Interviewer: How does an antibody grip a helical surface that mixes greasy side chains with positively charged lysines? The target is a four helix bundle protein from the Parcubacteria group.

Target sequence: MRKLYIYVYTIGNKLPKRDKLGIHNYIEKEFLQAFSFLINASLEPKSEKVTSVKKARLQIETLKQLFRTEYEIKVITEKAYLNIELKLQEISKMTNGWLKYLQTQNPLNQN

Starting antibody Fv: VH: EVQLVESGGGLIQPGGSLRLSCVVSGFNLSYFEMSWIRQAPGKGLEWVSVIIPAGITLYADSVKGRFTISRDSSQNTLYLQMNSLRAEDTAVYYCARTLDIPFAWGQGTLVTVSS VL: DIQMTQSPSPLSASVGDRVTITCQASQDISNNLNWYQQKPGKAPKLLIHDASKLQAGVPSRFSGSGSGTDFTFTISSLQPEDIATYYCQQDYRSRVTFGGGTKVEIK

The two are predicted to dock like this:
Amino acid sequence: MRKLYIYVYTIGNKLPKRDKLGIHNYIEKEFLQAFSFLINASLEPKSEKVTSVKKARLQIETLKQLFRTEYEIKVITEKAYLNIELKLQEISKMTNGWLKYLQTQNPLNQN
Amino acid sequence: EVQLVESGGGLIQPGGSLRLSCVVSGFNLSYFEMSWIRQAPGKGLEWVSVIIPAGITLYADSVKGRFTISRDSSQNTLYLQMNSLRAEDTAVYYCARTLDIPFAWGQGTLVTVSS
Amino acid sequence: DIQMTQSPSPLSASVGDRVTITCQASQDISNNLNWYQQKPGKAPKLLIHDASKLQAGVPSRFSGSGSGTDFTFTISSLQPEDIATYYCQQDYRSRVTFGGGTKVEIK
């Protein structure tokens, strides 16, 4: 999360003002919110972590759609988009695996 | 079968550095909270550090700024980089999968910090 | 940090005795307390999780009770192989903490 945010922030410095202050600024805010939910989940009691991880997971899926839109309107290059998407998929896999563990130590919600 | 195998312990002088490794098998360490826990000779158990699936790291105050926990998901390996070692860091260091039921523990690796 | 205060330490008892160890948390941890057995030269072994749930393969003479801040671990009839140090440990938060340990010895 932190390293990917730094990469995304650095891209923003190279964008035209319209895009930097528009869609890319919105994406940066949404990214920080996802990171905040993961920090909260890390610091909360075991019983409270599921709610925060679920919120983070939803936000990560939202980010995937927002970055796709940013690519489709030509704000970021295909190379940047593919790199971001690869890293978001890794984060998504880790949060989904973590959520599965937290909900149970039982996989009831996978069926 | 779940296994955790620590390595990298040894004898080091104060101020020195070591990197501990913990190779895990039977589970994907990236989905679990993974901890280092230590036990000084003749003393109780002390939590040292945890890495959480999202990559958030927490440290005991006694090691903060000197130790760094990390992982390599492709090699299913947990690391503890220990810098500026002190005599009071002398302990058996255990790798553990924590907040899981049951907790899984390695056999430990001994770190001795002596002049 | 959540401090765990464990007593007695040490404890001497005879084979067949009922042994009781207590653990007090510095704040409410609900049922998020585990009990470990550690024999010399070995890693800790989980006996009881979630305050009272017996780990698979652990003899039924071991039991745990309590919630909130006050917890109790009991060996109903002490056996020679139960000589070990016992630790309570909270997992309410990711920063897990341990009690100071109770060394159980045979008289």
């Amino acid at each position: 999360m932190r390293k990917l945010y730094i990469y995304v922030y650095t891209i923003g410095n190279k964008l035209p003002k319209r895009d930097k202050l528009g869609i890319h600024n919105y994406i940066e805010k949404e990214f920080l919110q996802a990171f905040s939910f993961l920090i909260n989940a890390s610091l909360e009691p075991k019983s409270e972590k599921v709610t925060s991880v679920k919120k983070a997971r939803l936000q990560i899926e939202t980010l995937k759609q927002l970055f796709r839109t940013e690519y489709e309107i030509k704000v970021i290059t295909e190379k940047a988009y593919l790199n971001i998407e690869l890293k978001l998929q890794e984060i998504s896999k880790m949060t989904n695996g973590w959520l599965k563990y937290l909900q149970t130590q039982n996989p009831l919600n996978q069926n | 079968e779940v296994q955790l195998v620590e390595s990298g312990g040894g004898l080091i002088q104060p101020g020195g550095s070591l990197r501990l490794s913990c190779v895990v098998s039977g589970f994907n360490l990236s989905y679990f909270e993974m901890s280092w826990i230590r036990q000084a000779p003749g003393k109780g158990l002390e939590w040292v550090s945890v890495i959480i699936p999202a990559g958030i790291t927490l440290y005991a105050d006694s090691v903060k700024g000197r130790f760094t926990i990390s992982r390599d998901s492709s090699q299913n390996t947990l690391y503890l980089q220990m810098n500026s070692l002190r005599a009071e860091d002398t302990a058996v260091y255990y790798c553990a999968r924590t907040l899981d039921i049951p907790f899984a523990w390695g056999q430990g690796t001994l770190v001795t910090v002596s002049s | 940090d959540i401090q765990m205060t464990q007593s007695p330490s040490p404890l001497s008892a005879s084979v067949g005795d009922r042994v009781t160890i207590t653990c007090q948390a510095s704040q409410d941890i609900s049922n998020n307390l585990n009990w470990y057995q550690q024999k010399p030269g070995k890693a800790p072994k989980l006996l009881i999780h979630d305050a009272s749930k017996l780990q698979a393969g652990v003899p039924s003479r071991f039991s745990g009770s309590g919630s909130g801040t006050d917890f109790t671990f009991t060996i109903s009839s002490l056996q020679p192989e139960d000589i070990a140090t016992y630790y309570c440990q909270q997992d309410y938060r990711s920063r897990v903490t341990f009690g100071g340990g109770t060394k159980v010895e045979i008289k």

Designer: It must cover the nonpolar patches while giving the charges polar partners. These structures and binding effects, however believable, are only predictions. Numbering runs sequentially along each chain; H: and L: mark the antibody's heavy and light chains, and unprefixed residues are the target's.

Interviewer: L:Asp91 forms a salt bridge with Lys46. What does L:D91N do?

Designer: Computed binding stays about level. The neutral amide hardly reaches Lys46, and the contacts don't explain why that costs so little. The starting design stays.

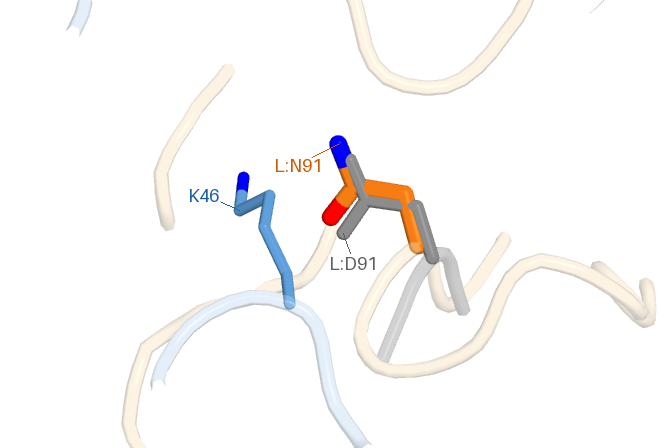
L:D91N beside Lys46, with the old side chain gray, the new one orange and target residues blue. These views use one predicted model apiece and draw its polar contacts as dashes; the text goes by what most predictions agree on, which may be fewer bonds.

Interviewer: H:Ile52 rests against Ser42 and Trp98. What about H:I52A?

Designer: Computed binding goes down. Alanine keeps Trp98 but loses Ser42, and H:Ala54 leaves Leu38. Although H:Glu33 now meets Trp98, a methyl group probably underfills this space.

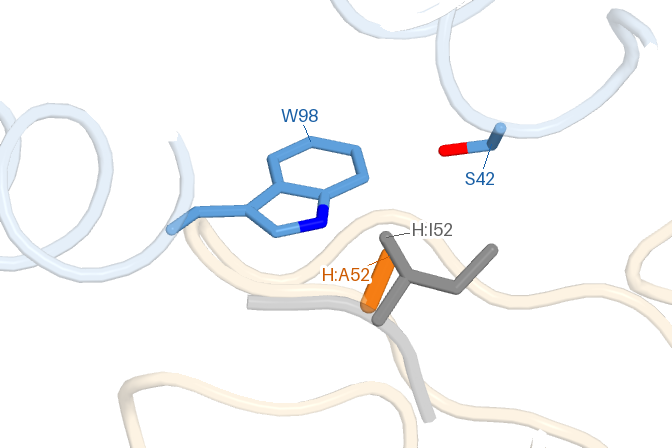
H:I52A with Ser42 and Trp98.

Interviewer: Take H:I56Y/L:S94D. H:Ile56 covers Phe35, Ile39 and Ser42; L:Ser94 hydrogen-bonds to Lys49 and the Ser42 backbone.

Designer: Predicted binding drops sharply, and no reliable pose emerges. Tyrosine may crowd the helix, or aspartate may face a backbone carbonyl unfavorably; the pair leaves that open.

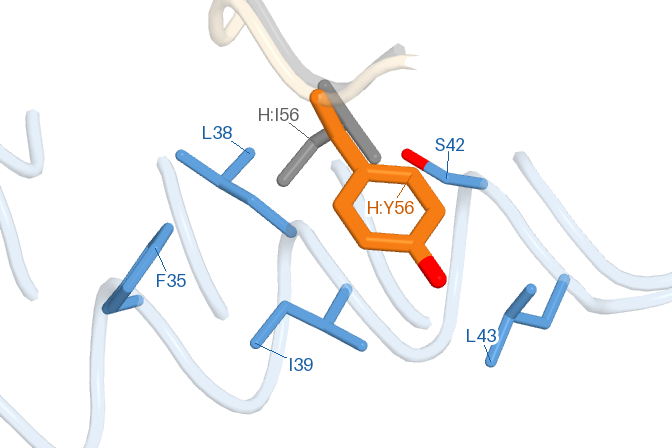
H:I56Y near Phe35, Ile39 and Ser42, laid onto the earlier design's pose.

Interviewer: And H:E33R, where the glutamate pairs with Lys49?

Designer: Computed binding falls steeply, with no dependable placement for the antibody. Reversing the charge presumably turns attraction to Lys49 into repulsion.

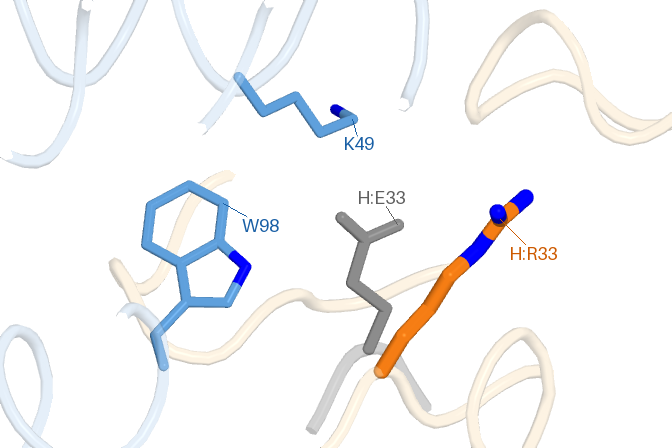
H:E33R near Lys49 and Trp98, laid onto the earlier design's pose.

Interviewer: H:Asp100 lies against Tyr101 and makes a backbone hydrogen bond to it. How does H:D100N fare?

Designer: Computed binding goes up, making this the best design so far. Asparagine touches and hydrogen-bonds to Gln105, and the H:Ile101 backbone bonds there too. An amide can donate as well as accept hydrogen bonds, which may suit this polar loop.

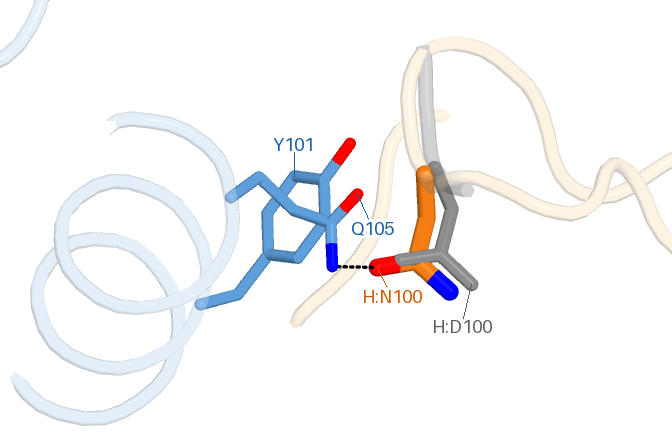
H:D100N with Tyr101 and Gln105.

Interviewer: Now H:P53F/L:D91R, replacing the proline on Trp98 and the aspartate paired with Lys46.

Designer: The predicted loss is large, and the pose is uncertain. Phenylalanine could be too bulky and arginine could repel Lys46, but their effects can't be separated.

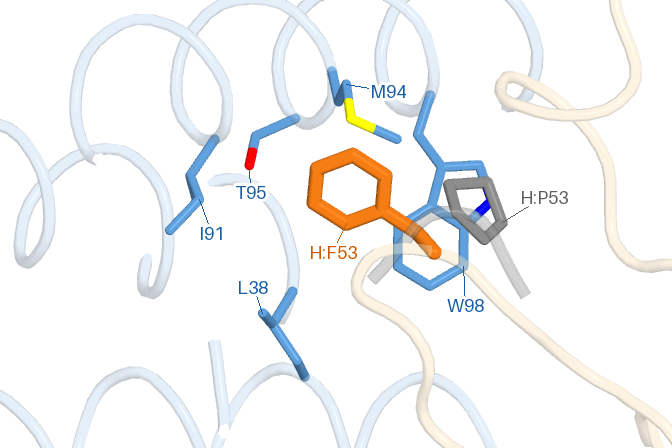
H:P53F near Leu38, Met94, Thr95 and Trp98.

Interviewer: H:Tyr31 lies over Met94 and Gly97, while H:Ile101 has its backbone bond to Gln105. What comes of H:Y31N/H:I101N?

Designer: Down goes computed binding. H:Asn31 retains only Gly97, and H:Asn101 has no lasting target contact. Either loss could matter.

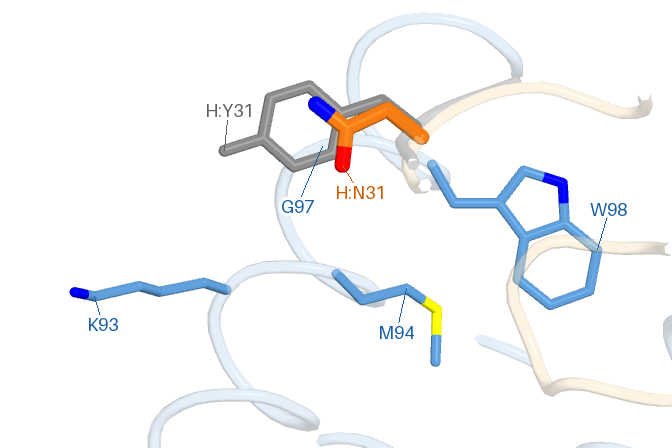
H:Y31N near Met94 and Gly97.

Interviewer: What if the proline on Trp98 changes alone, with H:P53I?

Designer: Computed binding goes down a long way. Isoleucine reaches Met94, Thr95 and Trp98, and H:Ala54 meets Met1, but the H:Ile101 bond to Gln105 disappears. Proline's compact ring may shape the loop in a way extra contacts cannot replace.

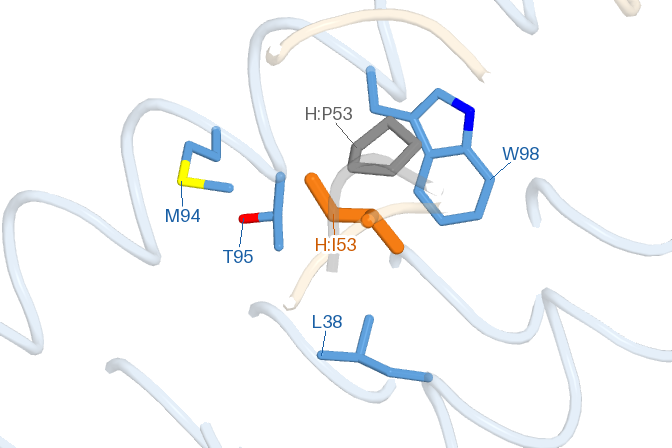
H:P53I with Met94, Thr95 and Trp98.

Interviewer: And H:Y31D, at the tyrosine covering Met94 and Gly97?

Designer: That lowers predicted binding. Aspartate touches Gly97 and Tyr101 but misses Met94, and H:Ile101 again loses Gln105. A short, charged group seems a poor cover for this nonpolar patch.

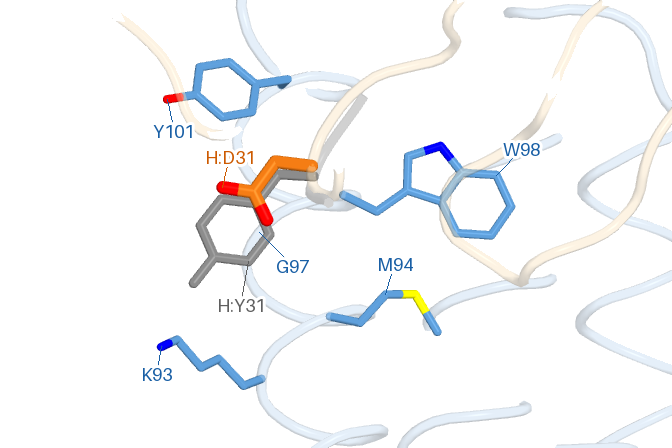
H:Y31D near Met94, Gly97 and Tyr101.

Interviewer: H:Leu99 now sits against Lys46 and Lys49. What happens with H:L99Q?

Designer: Computed binding rises, so this joins H:D100N in the best design so far. Glutamine hydrogen-bonds to Trp98 and leans on Leu102. A polar tip probably fits better than leucine beside the lysines and tryptophan's ring NH.

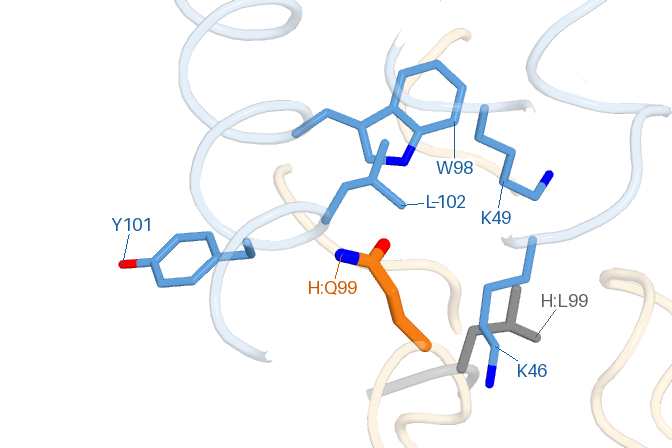
H:L99Q among Lys46, Lys49, Trp98 and Leu102.

Interviewer: On that background, what does L:D91N do in place of the Lys46 salt bridge?

Designer: Here computed binding goes down. Asparagine again only grazes Lys46, though new contacts appear elsewhere, including an H:Glu33 hydrogen bond to Trp98. The salt bridge's value apparently depends on the surrounding design.

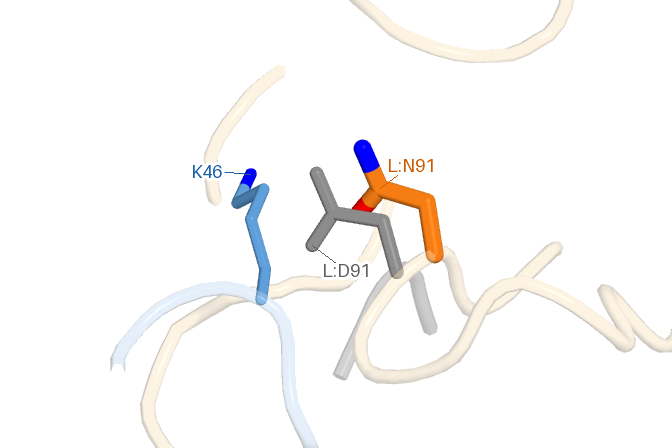
L:D91N beside Lys46.

Interviewer: Consider H:Y31F/L:D91R. The tyrosine now spans Met94, Gly97 and Tyr101, and the aspartate still pairs with Lys46.

Designer: Predicted binding plunges. Phenylalanine keeps those contacts and adds Lys93, but arginine puts positive charge beside Lys46. L:Asn32 loses its hydrogen bond to that lysine, and H:Gln99 lets go of Trp98 and Leu102. Repulsion is the likelier cause, though neither mutation is isolated.

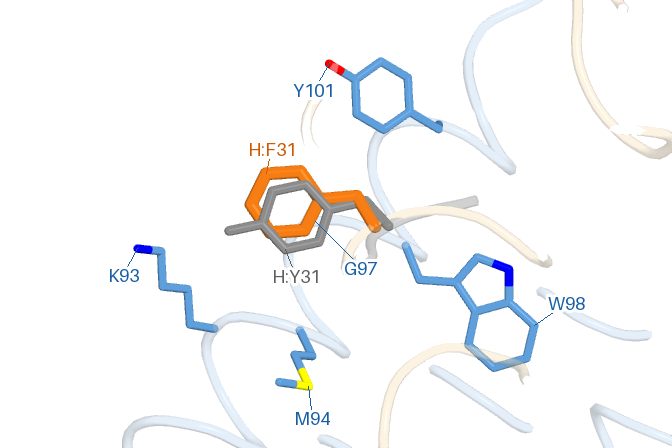
H:Y31F near Lys93, Met94, Gly97 and Tyr101.

Interviewer: L:Arg93 bonds to the Leu43 backbone and touches Pro45; L:Ser94 bonds to Lys49. What about L:R93F/L:S94I?

Designer: The candidate's computed binding declines. Phenylalanine settles on Glu44 and Pro45, and isoleucine on Ser42, which H:Ile56 leaves. Both hydrogen bonds vanish, and nonpolar contact apparently doesn't repay them.

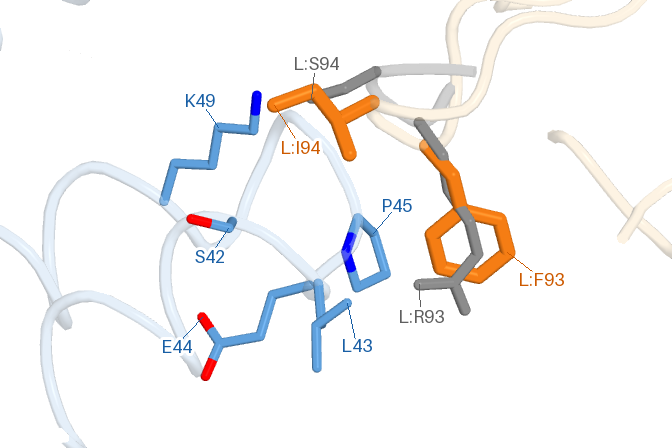
L:R93F/L:S94I with Ser42, Leu43, Glu44, Pro45 and Lys49.

Interviewer: Then H:I52V/H:T98F? The isoleucine contacts Ser42 and Trp98, while the threonine has no consistent target partner.

Designer: Computed binding goes up, and both mutations carry forward. Valine keeps both contacts, unlike alanine; phenylalanine makes no stable target contact. H:Glu33 gains packing and a hydrogen bond with Trp98, and H:Ile56 regains Phe35, while H:Gln99 loses Trp98 and Leu102. Similar shifts occur in less successful candidates, so the contacts don't settle the cause, and neither mutation can claim the credit.

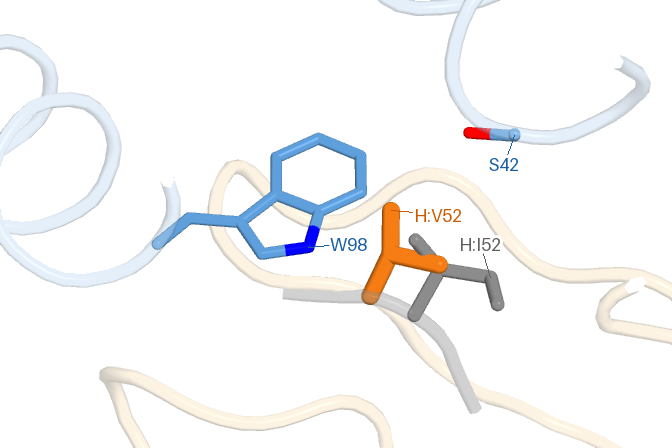
H:I52V with Ser42 and Trp98.

Interviewer: H:Pro53 now nestles against Met94 and Trp98. How about H:P53G?

Designer: Predicted binding weakens. Glycine scarcely contacts either residue and probably loosens the loop. With the isoleucine result, this suggests proline's particular shape matters.

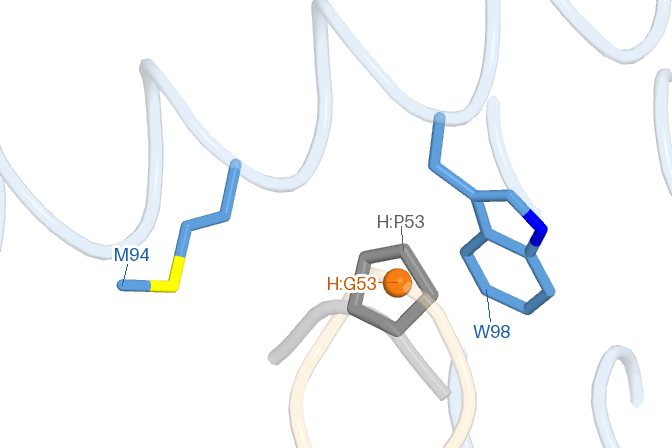
H:P53G beside Met94 and Trp98.

Interviewer: And H:Y31D on this background, with tyrosine covering Met94, Gly97 and Tyr101?

Designer: Computed binding goes down heavily. Aspartate keeps Gly97 and Tyr101 but again abandons Met94, consistent with a preference for a broad ring here.

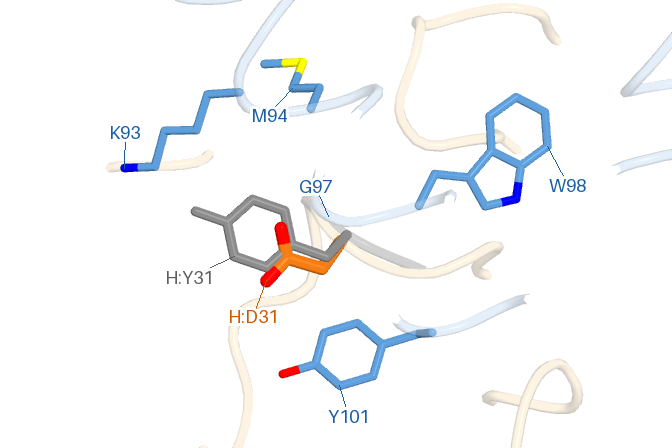
H:Y31D near Met94, Gly97 and Tyr101.

Interviewer: Which design comes out best overall?

Designer: The one carrying H:I52V/H:T98F/H:L99Q/H:D100N, with computed binding far above the start and a confidently modelled interface.

Its sequence: VH: EVQLVESGGGLIQPGGSLRLSCVVSGFNLSYFEMSWIRQAPGKGLEWVSVIVPAGITLYADSVKGRFTISRDSSQNTLYLQMNSLRAEDTAVYYCARFQNIPFAWGQGTLVTVSS VL: DIQMTQSPSPLSASVGDRVTITCQASQDISNNLNWYQQKPGKAPKLLIHDASKLQAGVPSRFSGSGSGTDFTFTISSLQPEDIATYYCQQDYRSRVTFGGGTKVEIK

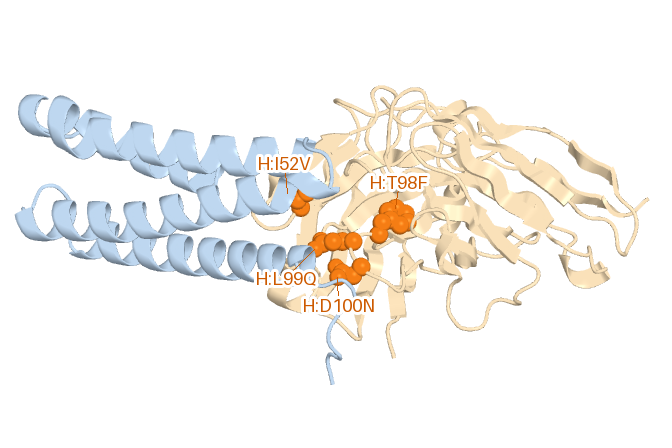
The final complex, with the target pale blue, the antibody pale orange and side chains that differ from the start as orange spheres.

Interviewer: So what does this target want from a binder?

Designer: The predictions favor close nonpolar cover on its helices: aromatic H:Tyr31 over Met94, Gly97 and Tyr101, compact H:Pro53 against Met94 and Trp98, and branched H:Val52 between Ser42 and Trp98. H:Ile56 covers Phe35, Leu38 and Ile39, though it is never changed alone.

They favor acidic partners for the lysines, H:Glu33 for Lys49 and L:Asp91 for Lys46, with hydrogen bonding from L:Asn32, L:Arg93 and L:Ser94 nearby. Neutral amides suit H:Gln99 and H:Asn100; the glutamine's direct contacts don't persist, but the asparagine ends up bonded to the backbone of Tyr101 and Thr104.

They argue against positive charge facing the lysines, replacing H:Pro53, shrinking H:Val52 to alanine, small polar residues in place of H:Tyr31, and trading the light chain's hydrogen bonds for greasy contact.